User: The target is a DUF2849 domain-containing protein from Nitratireductor sp., or possibly one domain of it: MKTITANRLKDGAVVWLTTSGWETSISRAAVLSASDAVDAGLETAARALANREVVEVAAIDVTLDENRQPVPVRLRERIRAFGPTITADPQIAQSLVA

The starting minibinder has 85 residues: SKEEEKRLDKLIEKLYKAFKKEIEGDDFEDIFAIFQDAGIYKIMLSVIEKNGFELTPEVQEKVLKKARKLANLAYEKYEEILKNQ

Predicted starting complex, target first:
């Protein structure tokens, strides 16, 4: 089973392709099993990439948990999907380039 | 212009190296959340804009691709930390 992920250009957020567009929660991701469903999802993602809505499009392997929610197979993808999001401190960045 | 593009690329590379150094540092576990995709991206864009560059889609794409590389390095290090617990 696959889900399609990317990074949204406007804010850099990790996003997941759903039936209604790109969303920040993997719980809403379309879970794609048949090869034609994966191909259709990748075609939709290619249009978003061409329109500079997203970058770094990938189809990743997932399984379903006991609540039928998609969980990435690879640990790095689980960290990316479920890791906390916080506001970064701009003062740290400025000191790094000063 | 080509001169402006070279200046932008140098700034991006300087930011990349600074972030990579922080990821490699001893306090990474305390600051991991900064090194996720959106956090790195927001910081890099803020610095670039403050240095006089317009945040065109082309600039944003360059920066986000670098932020993605940094996020992958951070995820790899965090994965190693989790495996050692």
């Amino acid at each position: 089973m696959k889900t399609i992920t990317a990074n949204r250009l406007k804010d850099g957020a990790v996003v997941w392709l759903t039936t209604s567009g790109w969303e920040t929660s993997i719980s809403r991701a379309a879970v794609l099993s048949a090869s034609d469903a994966v191909d259709a999802g990748l075609e939709t993602a290619a249009r978003a990439l061409a329109n500079r809505e997203v970058v770094e499009v990938a189809a990743i392997d997932v399984t379903l948990d006991e609540n039928r929610q998609p969980v990435p197979v690879r640990l790095r993808e689980r960290i990316r999907a479920f890791g906390p999001t916080i506001t970064a401190d701009p003062q740290i960045a400025q000191s790094l380039v000063a | 212009s080509k001169e402006e593009e070279k200046r932008l690329d140098k700034l991006i590379e300087k930011l990349y190296k600074a972030f990579k150094k922080e990821i490699e540092g001893d306090d990474f576990e305390d600051i991991f959340a900064i090194f996720q995709d959106a956090g790195i991206y927001k910081i890099m864009l803020s610095v670039i804009e403050k240095n006089g560059f317009e945040l065109t889609p082309e600039v944003q794409e360059k920066v986000l691709k670098k932020a993605r590389k940094l996020a992958n390095l951070a995820y790899e290090k965090y994965e190693e930390i989790l495996k050692n617990q």

How does it sit?

Expert: All structures and binding outcomes here are computed, not measured. The binder's helix 4 runs along target Leu9, Val55, Glu56 and the helix bearing Arg76, Ile79 and Arg80. Helix 3 meets target Asn7 through Val14, helix 2 touches Ile79 and Ile86, and helix 1 rests on Leu96 and Val97. Each variant is built on and compared with the best design so far, called the reference.

User: Would the E79K variant be expected to bind less well than the reference?

Expert: Yes, far less well. Binder Glu79, in helix 4, lies against target Leu75 and forms a salt bridge with Arg76. Lysine might repel that arginine, but the variant has no reliable pose to confirm this.

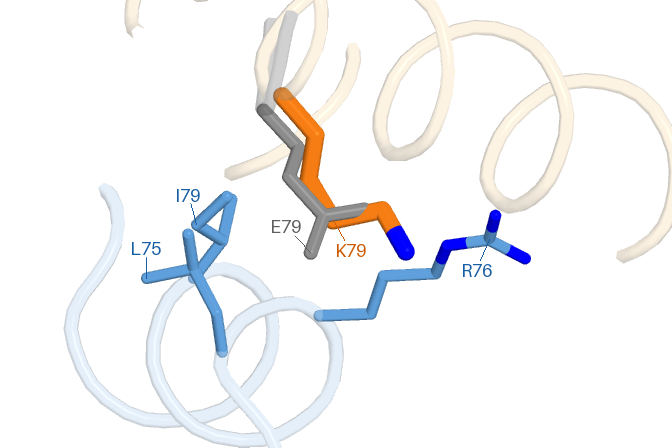
E79K laid onto the earlier pose near target Leu75, Arg76 and Ile79, with the old side chain gray, the new orange and target residues blue. Only one of the repeated predictions is pictured each time, with dashes for its possible hydrogen bonds; some don't hold up in repeat predictions, and the text doesn't count them.

User: Would Q36V+R68K disrupt predicted binding?

Expert: Yes, severely. Binder Gln36, in a loop, hydrogen-bonds to target Pro84's backbone, and Arg68, in helix 4, to target Asn7. Valine's side chain cannot hydrogen-bond and lysine has fewer donors, but no dependable pose emerges, and either edit could be responsible.

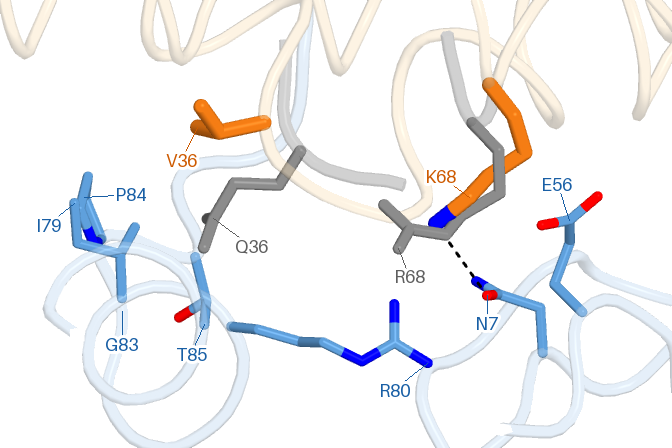
Q36V+R68K with target Asn7, Glu56, Arg80 and Pro84.

User: Should A33Y+E79N be considered a predicted downgrade?

Expert: Yes, a large one. Binder Ala33, in helix 2, touches target Ile86, where tyrosine may be too bulky, while asparagine removes the charge facing target Arg76. The complex cannot be placed with confidence, and the effects cannot be separated.

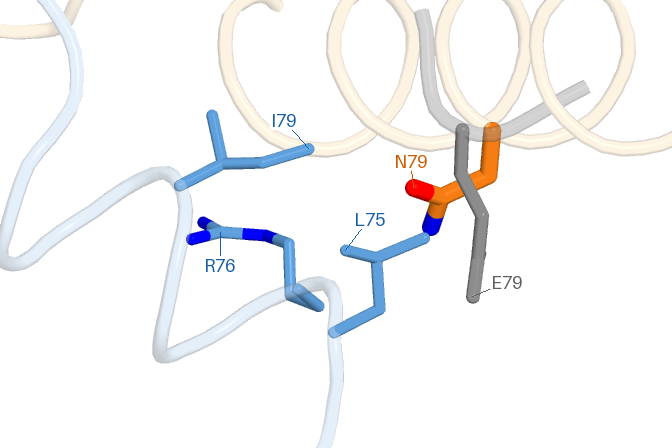
E79N with target Leu75, Arg76 and Ile79.

User: Would E61F+R68D bind less well in the model?

Expert: Yes, much less well, with no trustworthy pose. Phenylalanine cannot keep binder Glu61's salt bridge from helix 4 to target Arg52, and aspartate at 68 would bring a negative charge near target Glu56. Either could matter.

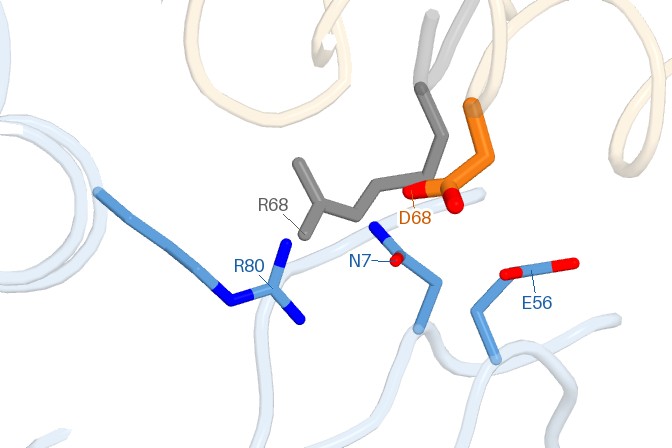
R68D with target Asn7, Glu56 and Arg80.

User: Is E79Q expected to disrupt binding?

Expert: Yes, badly. Glutamine keeps glutamate's size without the charge that pairs with target Arg76. The pose becomes uncertain, leaving the cause unresolved.

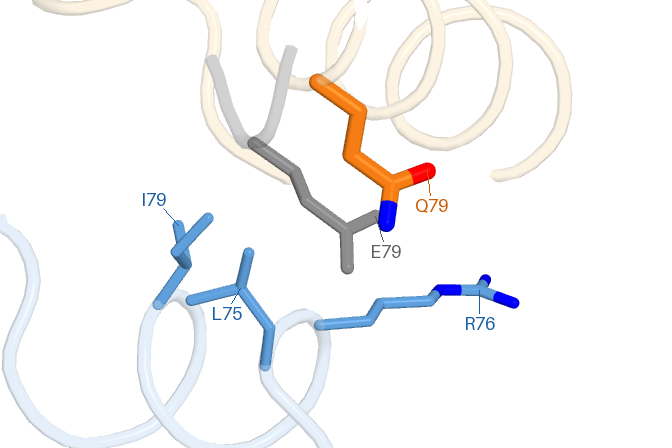
E79Q with target Leu75, Arg76 and Ile79.

User: Is E22L+E79G a downgrade in the predictions?

Expert: No, an upgrade, and the new reference. Binder position 22, in helix 1, loses its contact with target Leu96, and Gly79 only grazes target Leu75 and Ile79, so the salt bridge at 79 is dispensable here. Binder Lys65 and Lys83 now reach target Glu56 and Leu75, while Tyr41, Arg68 and Glu76 lose some packing. The binder may be settling differently, though neither edit can be credited alone.

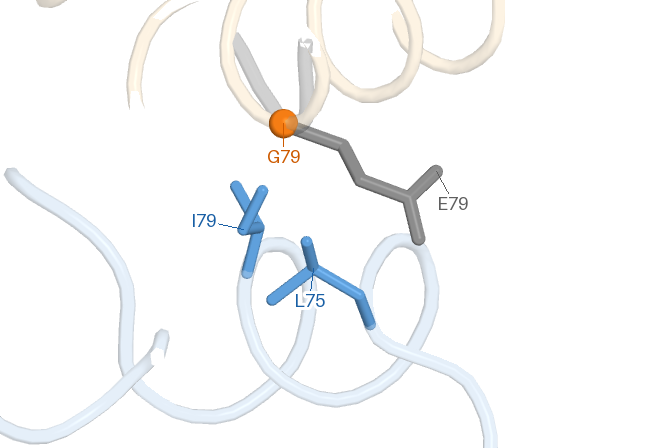
E79G with target Leu75 and Ile79, the old binder laid onto the new pose.

User: Would A33S be predicted to bind less well?

Expert: No, about as well, so the reference stays. Serine brushes target Ile86 just as alanine does, suggesting room for a small polar group. Binder Glu58 gains contact with target Arg52 without evident benefit.

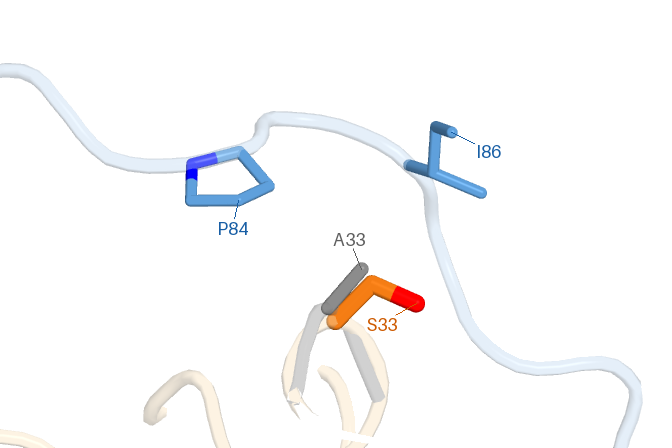
A33S with target Pro84 and Ile86, the old binder laid onto the new pose.

User: Would Y75E disrupt modelled binding?

Expert: Yes, heavily. Binder Tyr75, in helix 4, lies across target Arg76, Ile79 and Arg80. Glutamate loses the Arg76 contact, and binder Lys65 leaves target Glu56, although Arg68 regains packing with target Asn7. A broad ring seems to suit this patch better than a complementary charge.

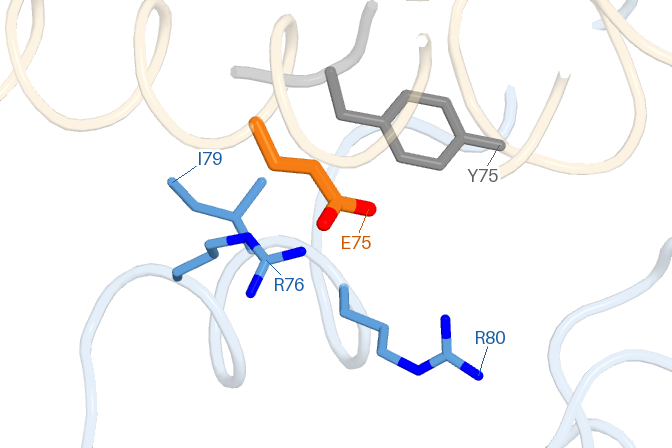
Y75E with target Arg76, Ile79 and Arg80.

User: Should G39N count as a predicted downgrade?

Expert: No, an upgrade that becomes the reference. Neither residue at this helix 3 position keeps contact with the target, but binder Glu76 gains a salt bridge with target Arg76. Replacing a flexible glycine may steady the helix, an indirect effect.

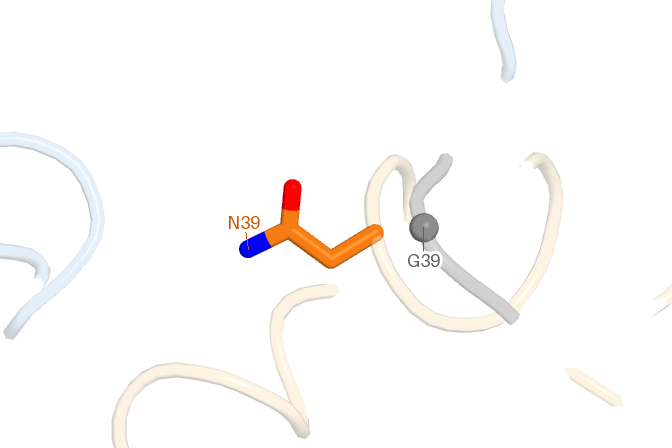
G39N, with no target residue close enough to draw.

User: Would N72K be expected to bind less well?

Expert: Yes, far less well. Binder Asn72, in helix 4, lightly touches target Arg76 and Arg80, while lysine grazes only Arg76. Binder Lys65 and Arg68 also lose their packing and backbone hydrogen bond, respectively, with target Glu56. Repulsion from the arginines plausibly shifts the helix.

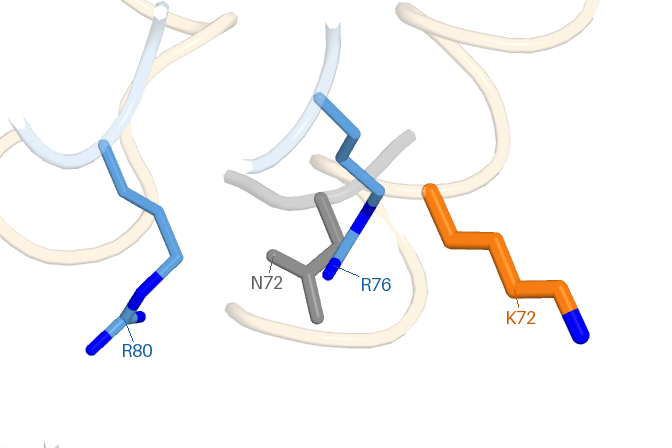
N72K with target Arg76 and Arg80.

User: Would D37T disrupt predicted binding?

Expert: Yes, greatly. Binder Asp37, in helix 3, hydrogen-bonds to target Asn7, rests against Val14 and forms a salt bridge with Arg80. Threonine merely skims target Asn7 and Gly12, and binder Pro57 leaves target Arg52. A hydroxyl apparently cannot replace the carboxylate.

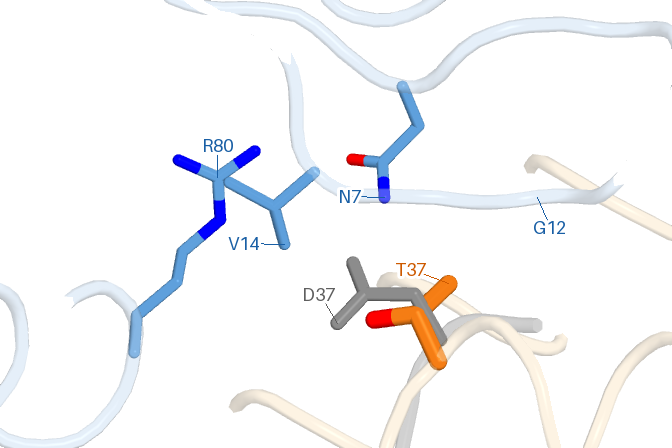
D37T with target Asn7, Gly12, Val14 and Arg80.

User: Is Q36S+G79D a downgrade in the model?

Expert: Yes, a steep one. The shorter serine loses binder Gln36's hydrogen bond and packing at target Pro84 and Thr85. Binder Asp79 meets target Leu75 without pairing with Arg76, and binder Lys83 loses Leu75. New contacts with target Ala88 and Val97 do not compensate, and either edit may be at fault.

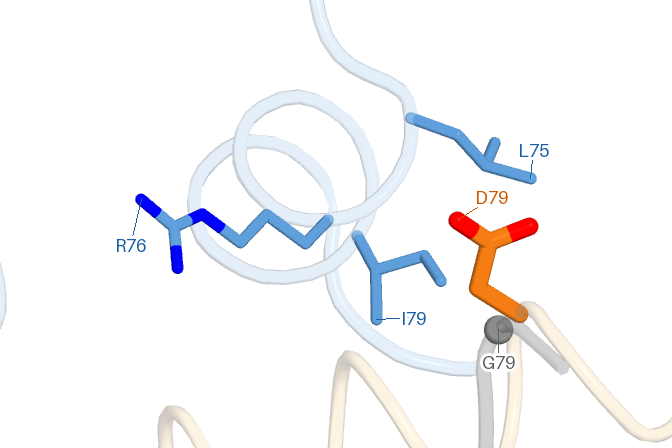
G79D with target Leu75, Arg76 and Ile79.

User: Would D37P be predicted to bind less well?

Expert: Yes, plainly, though the drop is smaller than with threonine. Proline still touches target Val14 but gives up the bonds to Asn7 and Arg80, which probably explains the loss.

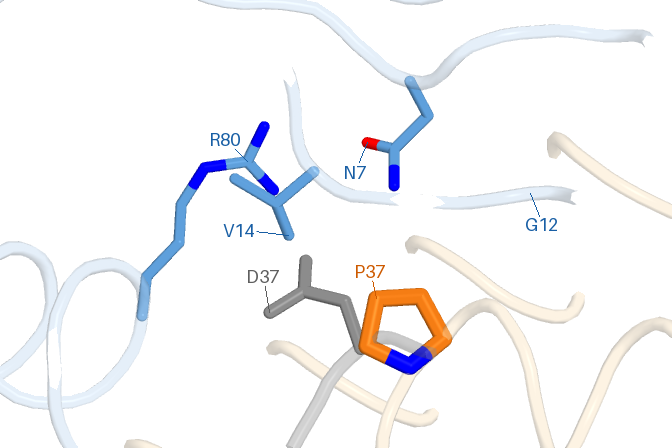
D37P with target Asn7, Gly12, Val14 and Arg80.

User: Is D37L expected to disrupt binding?

Expert: Yes, severely, and no credible pose remains. Leucine resembles aspartate in shape but offers nothing polar to target Asn7 or Arg80, again suggesting that the carboxylate matters.

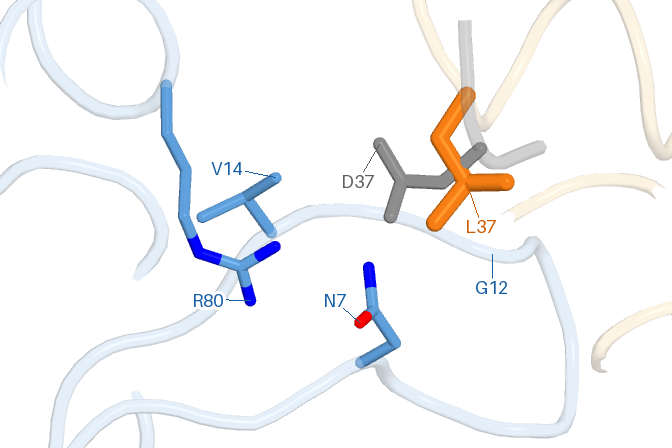
D37L with target Asn7, Gly12, Val14 and Arg80.

User: Should A33V be considered a predicted downgrade?

Expert: No, essentially a lateral move, and it is not kept. Binder Ala33 only grazes target Pro84 in this reference, and valine makes no lasting contact, so little seems at stake.

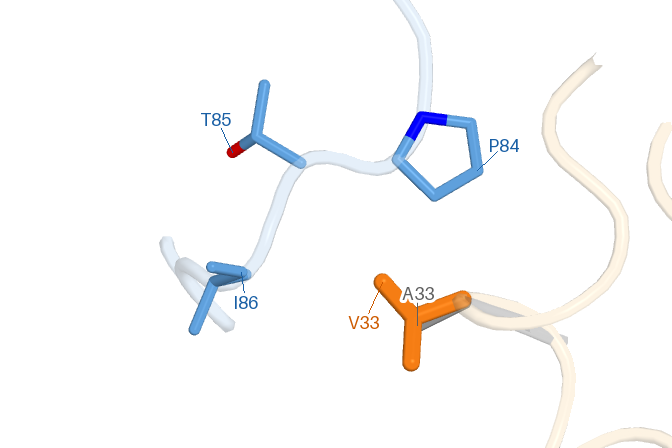
A33V with target Pro84, Thr85 and Ile86, the old binder laid onto the new pose.

User: Would I31N bind less well in the model?

Expert: No, better, and it becomes the reference. Neither side chain at this helix 2 position holds the target. However, binder Gln36 gains hydrogen bonds to target Thr87 and the Gly83 backbone, while binder Phe32 leaves target Pro84. The benefit may come from repositioning the neighboring loop.

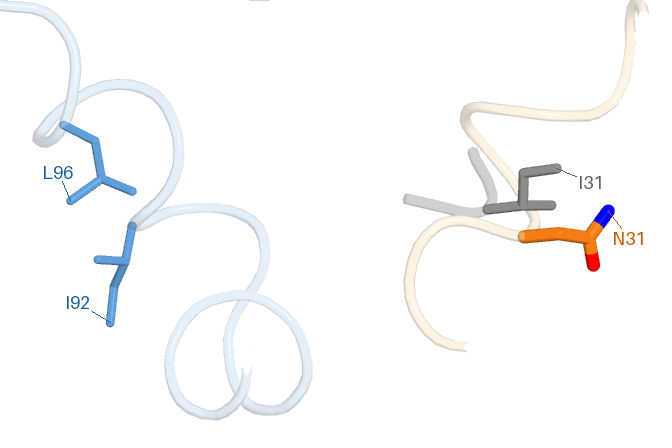
I31N with target Ile92 and Leu96.

User: Would Y75F disrupt predicted binding?

Expert: Yes, plainly. Phenylalanine still covers target Arg76, Ile79 and Arg80, but binder Gln36 loses its bonds to Gly83 and Thr87, while binder Phe32 and Asn72 gain packing with Pro84 and Arg76. The hydroxyl may help set the pose, though it shows no hydrogen bond to the target.

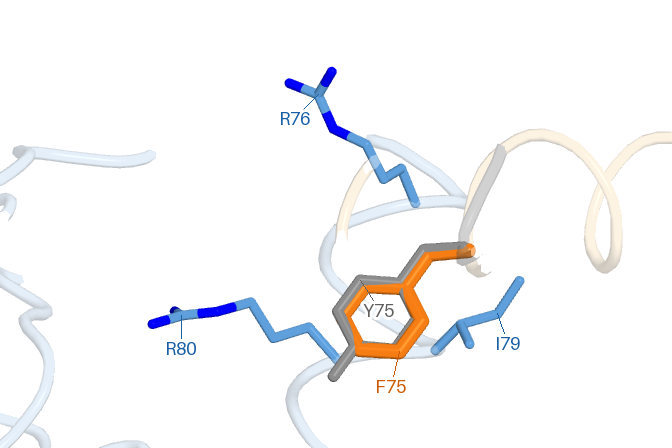
Y75F with target Arg76, Ile79 and Arg80, the old binder laid onto the new pose.

User: Is E4K a downgrade in the predictions?

Expert: No, about level, and the reference stays. This helix 1 position is off the interface with either charge. Binder Tyr41 loses packing with target Leu9 at no apparent cost.

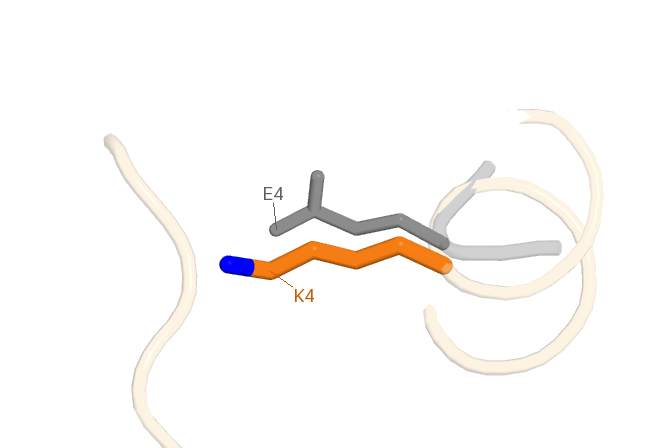
E4K, with no target residue close enough to draw.

User: Which design is best overall?

Expert: The one carrying E22L+I31N+G39N+E79G, predicted to bind far better than the start, with a confidently modelled interface: SKEEEKRLDKLIEKLYKAFKKLIEGDDFEDNFAIFQDANIYKIMLSVIEKNGFELTPEVQEKVLKKARKLANLAYEKYGEILKNQ

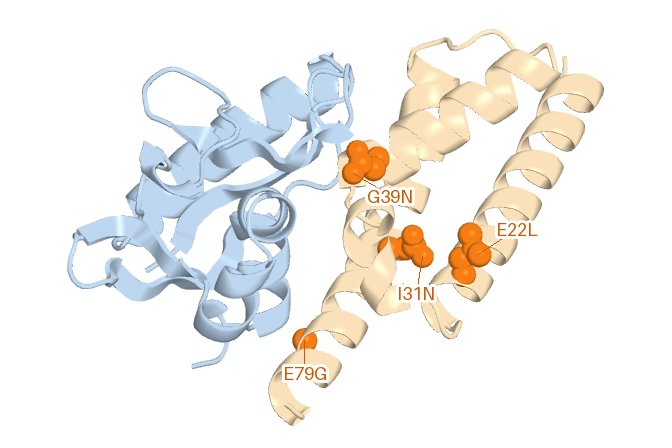
The final complex, target pale blue and binder pale orange, with side chains that differ from the start as orange spheres.

User: What does this target want from a binder?

Expert: The predictions favor aspartate at binder position 37, linking target Asn7 and Arg80, and tyrosine at 75, covering target Arg76, Ile79 and Arg80. Gln36, Glu61 and Arg68 appear worth keeping for their polar contacts, though they are only changed in paired edits. Binder Tyr41 and Leu64 cover the patch around target Leu9, Tyr78 and Leu82 add hydrophobic contact near target Ala93, and Glu58 and Glu76 pair with target arginines, but none is tested by an edit.

Binder position 33 tolerates alanine, serine or valine. Asparagine is favored at 31 and 39, apparently indirectly, and glycine at 79 together with Leu22. The predictions argue against lysine at 72 or 79 near the target's arginines, glutamine at 79, uncharged replacements for Asp37, and giving up Tyr75's ring or even its hydroxyl.